The target is an FAD/NAD(P)-binding domain-containing protein from Lactobacillaceae, possibly just one domain of it, with this sequence: MGVDFHLNTGVQEITQVGEQFVLSGDNFKLPTDMVFCTAGRIPNVDTIGIQNVGVKTDQHGVIVDDHLQTSNPKIFAMGDVVSTKRPKLTPVAGFEAGYLAGYFNGSTDPIQFKSIPTIVFGQPSLGQVGLPSNIATDDSRYMLITNDMTKWYSYHRLNEPLAKAKVVINRDTETVVGATVLSNHADYLINILTMMIDQHMKIGDFNREILAYPTLASDVQYLI

The site lies toward its C-terminus, where helices, strands and loops meet. The binder is a nanobody that starts as: QVQLQESGGGLVQAGDSLRLSCAASGRTFENTRMGWFRQAPGKEREFVAASRGDYTLYDSVKGRFTISRNNAKNTVYLQMNSLKPEDTAVYYCVANLLRGGLYISLRDPDNYWGQGTQVTVSS

Computed backbone of the complex, before any changes:
């Protein structure tokens, strides 16, 4: 599929002429049938006049539906410009780009986001994915499991000064649905837990896996 | 093979206490996960508590139940305080030899179950 690149070309304005849009700036005009806005944040979209073509926004960005389509059916938005409560992260934007590629190849299913882990690097680091533990304690569908791993063999050998984890279980499905990890290795641990959540692994199935032992990774079997 | 026998059930009034016992025989180890499920009429069995070594895990019974064990006797106990009518159920002892955390999956094929003991709490 041929793609024309216009490098070093700033879009300053979008106007609609009939059924087409015209992207314009210094020394160029480009007519097109469809626009994918991946540029900037809310101030940048206001600057180029996205509202001139009937695109609704709010204080958090461009409003889209479950197909990343704006209020103008010929305009789609993704990445940091989108109004969302999801974290605005590079892997999330990449996932949205892949969705749109599939959509224009004929897939019409709504976008289905995966779990989005976050990490705050420190000594120790803090990782979080899925259902927050505070919400979990207010709902009888969920069980909160708390562990202090500081004295566990693997963590003690590494002289970790503080290691703690909270895991949220759905009682009906017997799967992990959320986790919070405080550890110098929270980055590795939260990614393991993220994969368990996204694959809907049953707790018993994970605990039957043969893992390298004893390791911080095999200790994840003891968190649940 | 593990065999489990519960005892200590009965009829009590709301606010009373009751202590369930589960004697294990056969090939049990100090680090075997042992615990309790309960089944109210018309409902599926639900997790109550589990223990392995010095570690314990409880469902949200609001601090009313305590699991303990006597390793020399291969016996696990469930102390139930401040009983309510909604605690009425058949209480089942469970043992599971799989390594891992304390949560015991209801449908784990490696669970060993006792016969159950009835606890009835009247208003």
């Amino acid at each position: 599929m041929g793609v024309d690149f216009h490098l070093n070309t700033g879009v300053q304005e979008i106007t609609q002429v009939g059924e087409q849009f015209v992207l314009s700036g210094d020394n160029f005009k480009l007519p097109t049938d469809m626009v994918f806005c991946t540029a900037g944040r809310i101030p940048n979209v206001d600057t180029i006049g996205i509202q001139n073509v009937g695109v609704k926004t709010d204080q958090h960005g461009v409003i889209v539906d479950d197909h990343l389509q704006t209020s103008n059916p010929k305009i789609f938005a993704m990445g940091d410009v989108v109004s969302t409560k999801r974290p605005k992260l590079t892997p999330v934007a990449g996932f949205e780009a892949g969705y749109l590629a599939g959509y224009f190849n004929g897939s019409t299913d709504p976008i289905q986001f995966k779990s989005i882990p976050t990490i705050v690097f420190g000594q120790p680091s803090l990782g979080q994915v899925g259902l927050p533990s505070n919400i979990a304690t207010d709902d009888s569908r969920y069980m909160l499991i708390t562990n202090d791993m500081t004295k566990w063999y693997s963590y003690h050998r590494l002289n970790e000064p503080l290691a703690k984890a909270k895991v949220v279980i759905n009682r009906d499905t017997e799967t992990v649905v959320g986790a919070t990890v405080l550890s110098n290795h929270a980055d590795y641990l939260i990614n393991i837990l993220t994969m368990m959540i996204d694959q809907h692994m049953k707790i018993g199935d994970f605990n039957r896996e043969i893992l390298a032992y004893p390791t911080l990774a095999s200790d994840v079997q003891y968190l649940i | 093979q593990v065999q489990l026998q519960e005892s200590g059930g009965g009829l009590v009034q709301a606010g009373d206490s009751l202590r369930l016992s589960c004697a294990a025989s056969g090939r049990t180890f100090e680090n075997t996960r042992m615990g309790w499920f309960r089944q109210a009429p018309g409902k599926e069995r639900e997790f109550v508590a589990a223990s392995r070594g010095d570690y314990t895990l409880y469902d949200s019974v609001k601090g009313r139940f305590t699991i303990s064990r006597n390793n020399a006797k291969n016996t696990v106990y469930l102390q139930m305080n401040s009983l309510k009518p909604e605690d009425t159920a058949v209480y089942y002892c469970v043992a599971n030899l799989l390594r891992g955390g304390l949560y015991i999956s209801l449908r784990d094929p490696d669970n060993y179950w006792g016969q159950g003991t009835q606890v009835t709490v009247s208003s």

All structures and binding outcomes here are computed, and none is measured. Numbering runs sequentially along each chain, not by an antibody scheme. On the target, the site takes in helix residues I203, G204, N207, R208, Q221 and Y222, strand residues M143, I145, I169 and E174, and loop residues R171, Y213 and I224. Every mutation is in the nanobody, and each is compared with the parent, the best design so far.

Trial 1 is L57I in CDR2, where leucine rests against the target's M143 and I145. By the model, the variant is far less likely to bind. It has no reliable pose, so contacts cannot explain the drop.

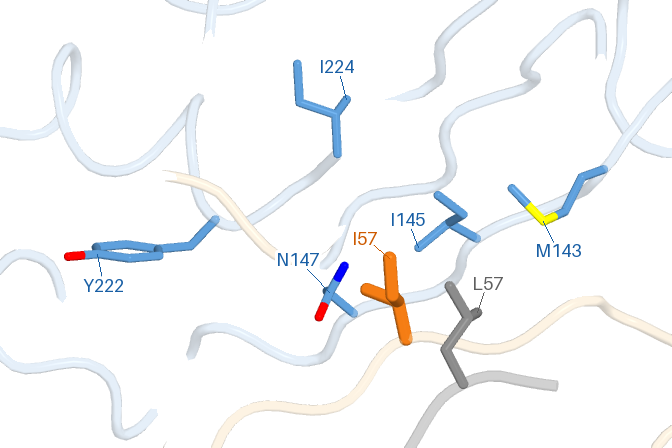
L57I, with the old side chain gray, the new one orange, and target residues including M143 and I145 blue. The close-ups each come from a single predicted structure, whose polar contacts are dashed; some don't hold up in repeat predictions, and the text doesn't count them.

Trial 2, Y55M, replaces a CDR2 tyrosine that grazes the target's W152. The model finds this design more likely to bind, and it becomes the parent. Methionine makes no lasting target contact, and the binder's S105 loses its hydrogen bond to target E174, which leaves the gain unexplained.

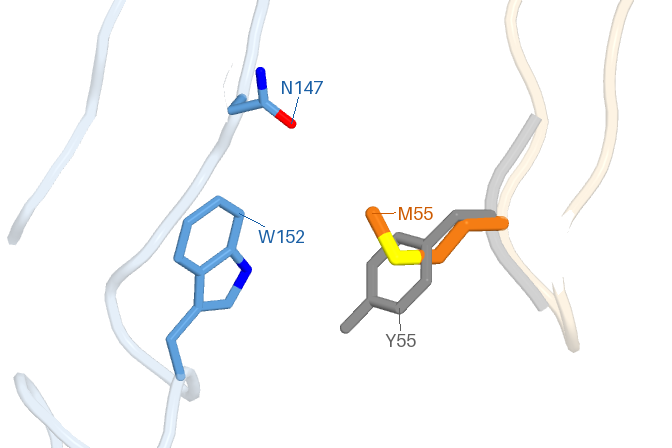
Y55M beside target N147 and W152.

Trial 3 makes L98M in CDR3, where leucine lies against target G204, N207 and R208. Binding is predicted to be less likely. Methionine only brushes N207 and R208, suggesting that branched leucine covers this helix surface better than a slender, flexible chain.

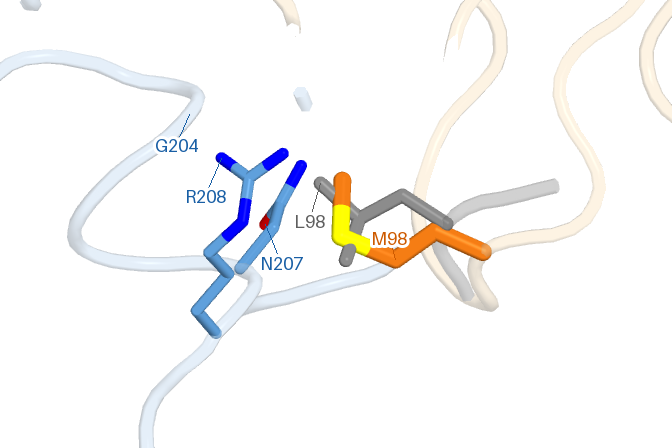
L98M with target G204, N207 and R208.

In trial 4, P109T changes a CDR3 proline in light contact with target R208. The modelled chance of binding falls. Threonine finds no steady partner, the pose shifts, and the binder's L98 leaves target G204 and N207. Proline's rigid ring may help hold the loop in shape.

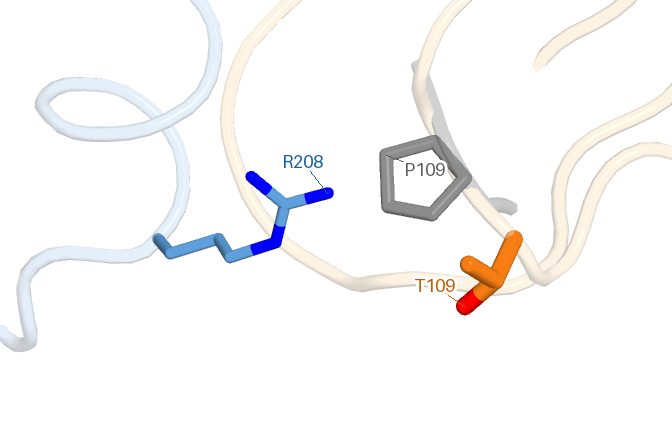
P109T near target R208.

Trial 5 is S105L, at a CDR3 serine that skims target E174, I203 and G204. This variant is much less likely to bind, by the model. It cannot be placed confidently on the target; leucine may be too bulky for the space.

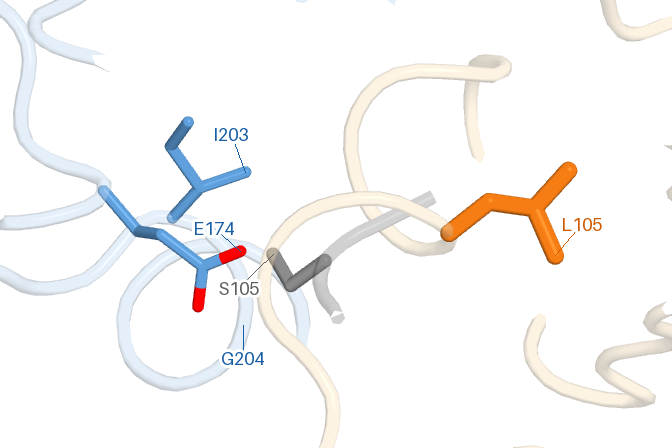
S105L laid onto the parent's pose, with target E174, I203 and G204.

Trial 6, G100I, alters a CDR3 glycine just within reach of target N207, Q221 and Y222. The predicted likelihood of binding drops sharply. Isoleucine packs against all three, but in CDR2, R52 loses target Y222, while L57 and D59 lose target M143. Making room for a side chain here seems to disturb the fit elsewhere.

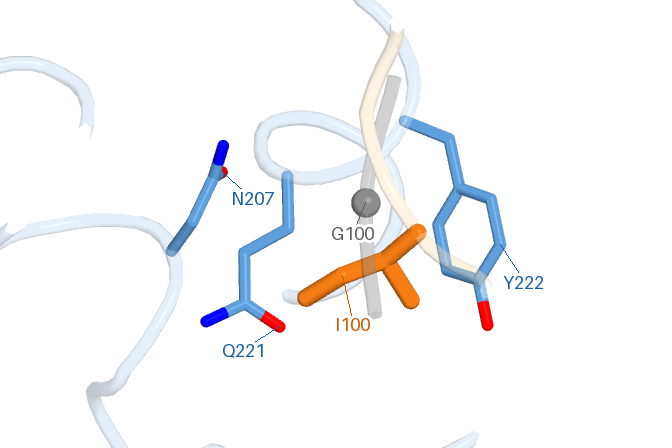
G100I among target N207, Q221 and Y222.

Trial 7 puts L57I on the Y55M parent, whose leucine still meets target M143 and I145. The model rates it far less likely to bind. Isoleucine keeps both contacts, but the binder's L98 and Y103 lose target G204 and I169 respectively, even as S105 regains its hydrogen bond. Branching nearer the backbone may subtly change how this parent sits.

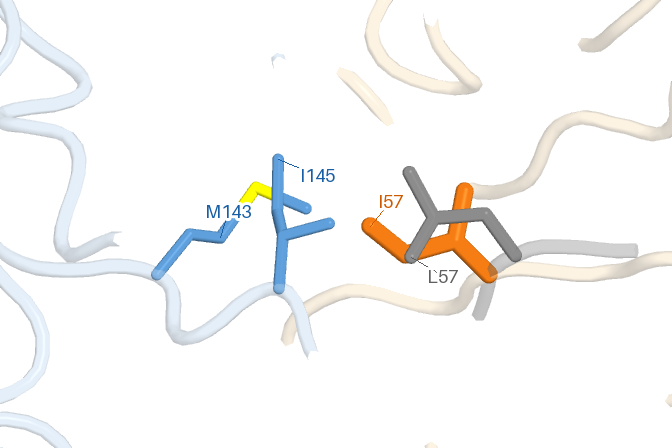
L57I against target M143 and I145.

Trial 8 is G100R, at the glycine lightly touching target N207, Q221 and Y222. Binding comes out less likely in the prediction. Arginine hydrogen-bonds to Q221 and the N207 backbone and lies along Q221 and Y222, yet the binder's L98 loses target G204 and R208. The new polar contacts apparently do not repay the disturbance.

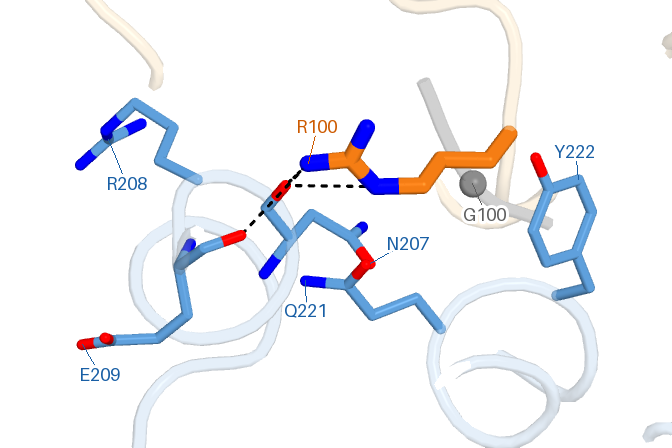
G100R with target residues including N207, Q221 and Y222.

In trial 9, S105A replaces the serine that sits loosely by target E174, I203 and G204. By the model, binding is more likely, so the parent now carries Y55M and S105A. Alanine nestles against E174, and the binder's P109 gains packing with target R208. Serine's hydroxyl had no hydrogen bond to the target in the previous parent, so removing it may spare the cost of burying an unpaired polar group without adding bulk.

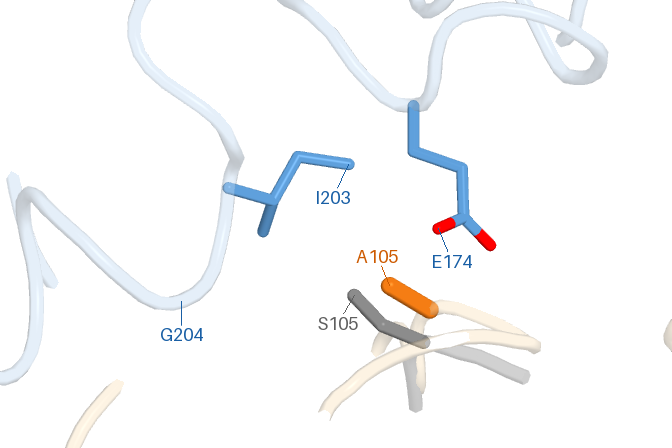
S105A beside target E174, I203 and G204.

Trial 10 makes L98P, where leucine now contacts target G204 and R208. The variant is predicted to be less likely to bind. Proline has no stable target contact, and neighbouring R99 loses its backbone hydrogen bond to target N207 while approaching the like-charged R208. As with methionine, lost packing is a plausible cause, perhaps compounded by a constrained backbone.

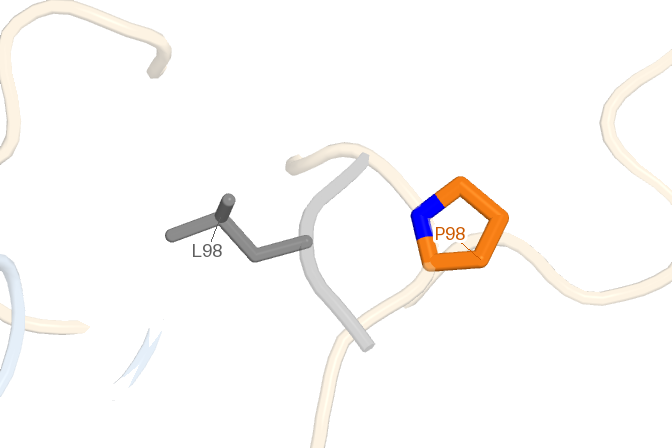
L98P, with the parent laid onto the variant's pose and no target residue close enough to draw.

Trial 11, D59E, lengthens the CDR2 aspartate that forms a salt bridge with target R171. The model gives it a lower chance of binding. Glutamate keeps the bridge, but CDR3 contacts rearrange, and R99 loses its bond to target N207. The shorter acid may set a better spacing.

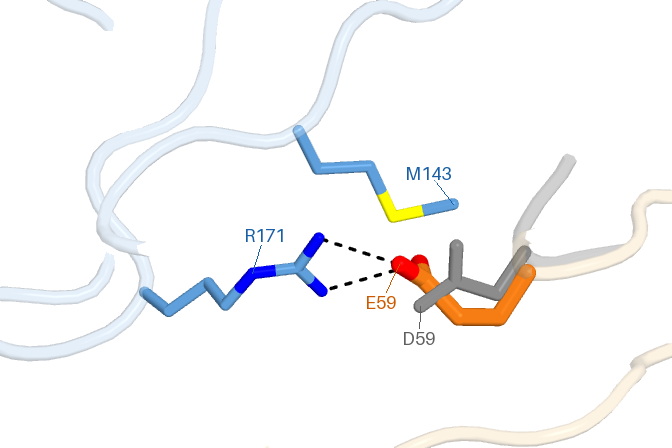
D59E with target M143 and R171.

Trial 12 is G101T, at a CDR3 glycine whose backbone hydrogen-bonds to that of target Q221. Binding becomes less likely, according to the model. Threonine keeps the bond and adds packing with target L223 and I224, while framework F47 loses target M143. The added bulk may nudge the nanobody away from the strand surface.

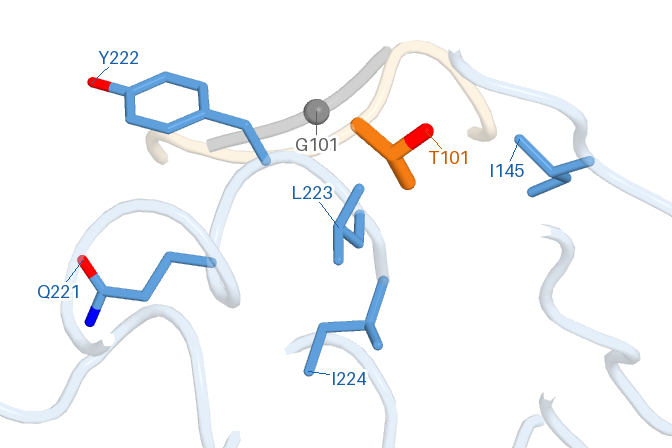
G101T near target Q221, L223 and I224.

In trial 13, G100L replaces the glycine that grazes target N207, Q221 and Y222. The computed chance of binding falls steeply. Leucine meets N207 and Q221, but the binder's L98 loses its packing and R99 trades its backbone bond to target N207 for one to Y222. All three substitutions here gain local contacts and lose others, suggesting that the loop needs glycine's small size or flexibility.

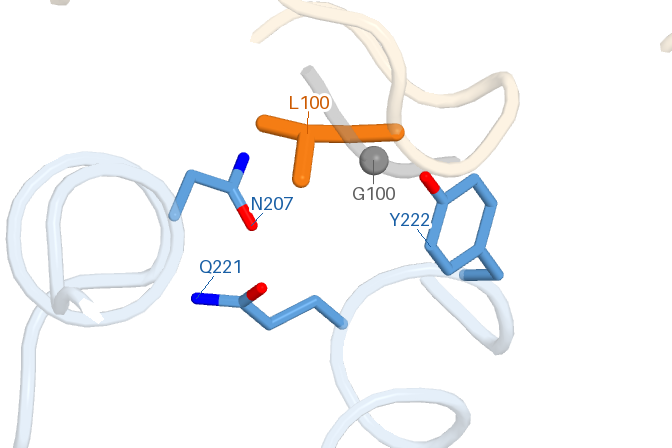
G100L among target N207, Q221 and Y222.

Trial 14, R52W, changes a CDR2 arginine in marginal contact with target Y222. The model judges the variant less likely to bind. Tryptophan makes no persistent contact and no others change, so the interface offers little explanation.

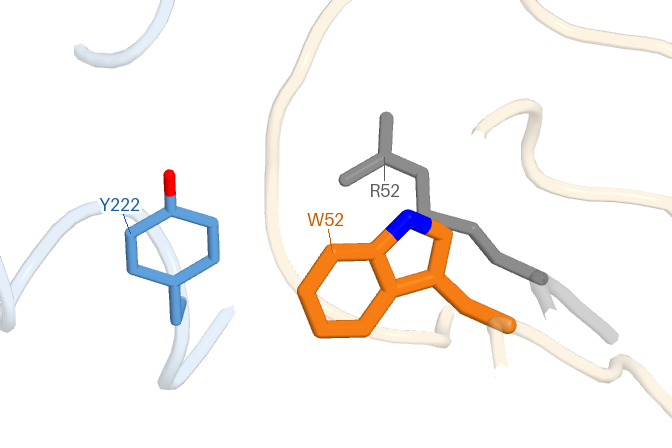
R52W near target Y222.

Trial 15 makes P109S, where proline now rests on target R208. Binding is far less likely in the model. No dependable pose emerges, but the result agrees with P109T in suggesting that the ring supports the loop's shape.

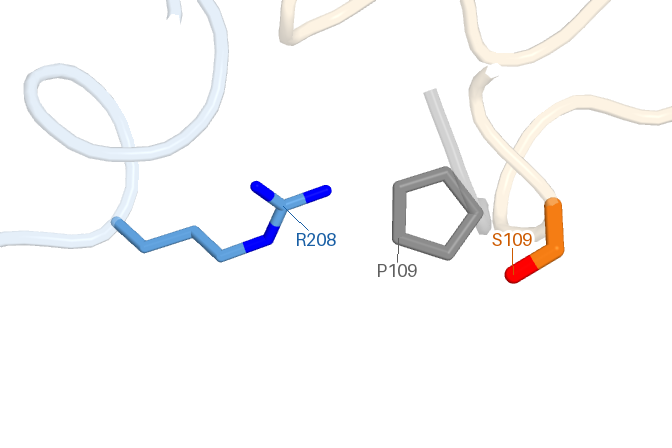
P109S laid onto the parent's pose, with target R208.

Trial 16 puts L57I on the parent carrying Y55M and S105A, with leucine again against target M143 and I145. The predicted likelihood of binding is about unchanged, and the parent stays. Isoleucine holds both contacts and nothing is lost elsewhere. Its earlier penalties may depend on the surrounding sequence or reflect variability in the predictions.

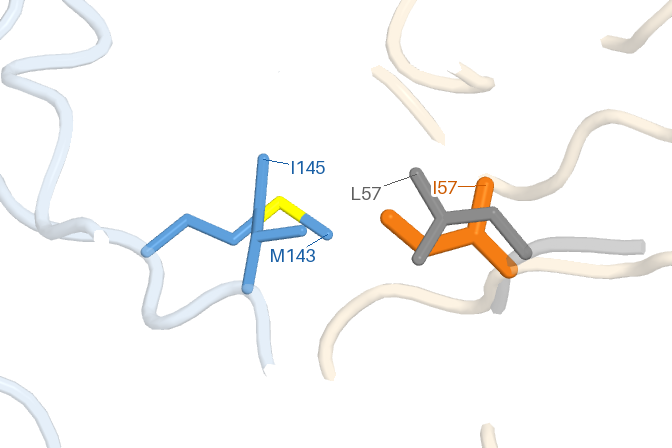
L57I beside target M143 and I145.

Trial 17 is R99H, at the CDR3 arginine whose backbone hydrogen-bonds to target N207. By the model, it is about as likely to bind as the parent, which is retained. Histidine keeps that bond, adds others to the N207 backbone and target Q221, and leans on Y222. These extra contacts bring no clear predicted benefit.

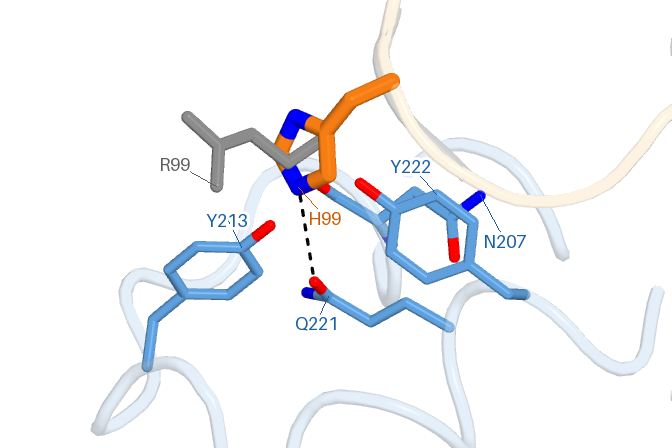
R99H with target N207, Y213, Q221 and Y222.

The best design overall carries Y55M and S105A. It is predicted to be more likely to bind than the start, with moderate confidence in its interface, and its sequence is: QVQLQESGGGLVQAGDSLRLSCAASGRTFENTRMGWFRQAPGKEREFVAASRGDMTLYDSVKGRFTISRNNAKNTVYLQMNSLKPEDTAVYYCVANLLRGGLYIALRDPDNYWGQGTQVTVSS

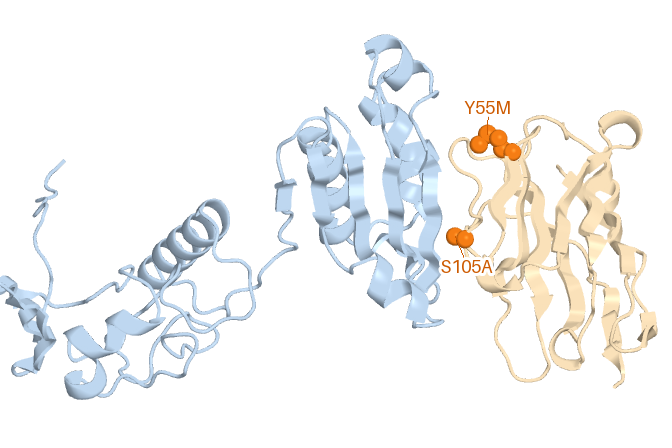
The final complex, with the target pale blue, the binder pale orange, and the Y55M and S105A side chains as orange spheres.

For this target, the predictions favor hydrophobic side chains over the strand surface: binder F47 on M143, L57 on M143 and I145, and Y103 across M143, I145, I169 and the nearby I203. They pair the target's arginines with acids, D108 and D110 at R208 and D59 at R171, where aspartate does better than glutamate. CDR3 also contributes backbone hydrogen bonds to target E174, N207, Q221 and I224.

Within that loop, the model prefers leucine at 98, glycine at 100 and 101, alanine at 105 and proline at 109, and it tolerates histidine at 99. In CDR2 it favors methionine over tyrosine at 55, for no evident contact reason, and leucine is the safer choice at 57. The predictions argue against bulk at 100, 101 or 105, tryptophan at 52, and new local contacts that come at the expense of packing elsewhere.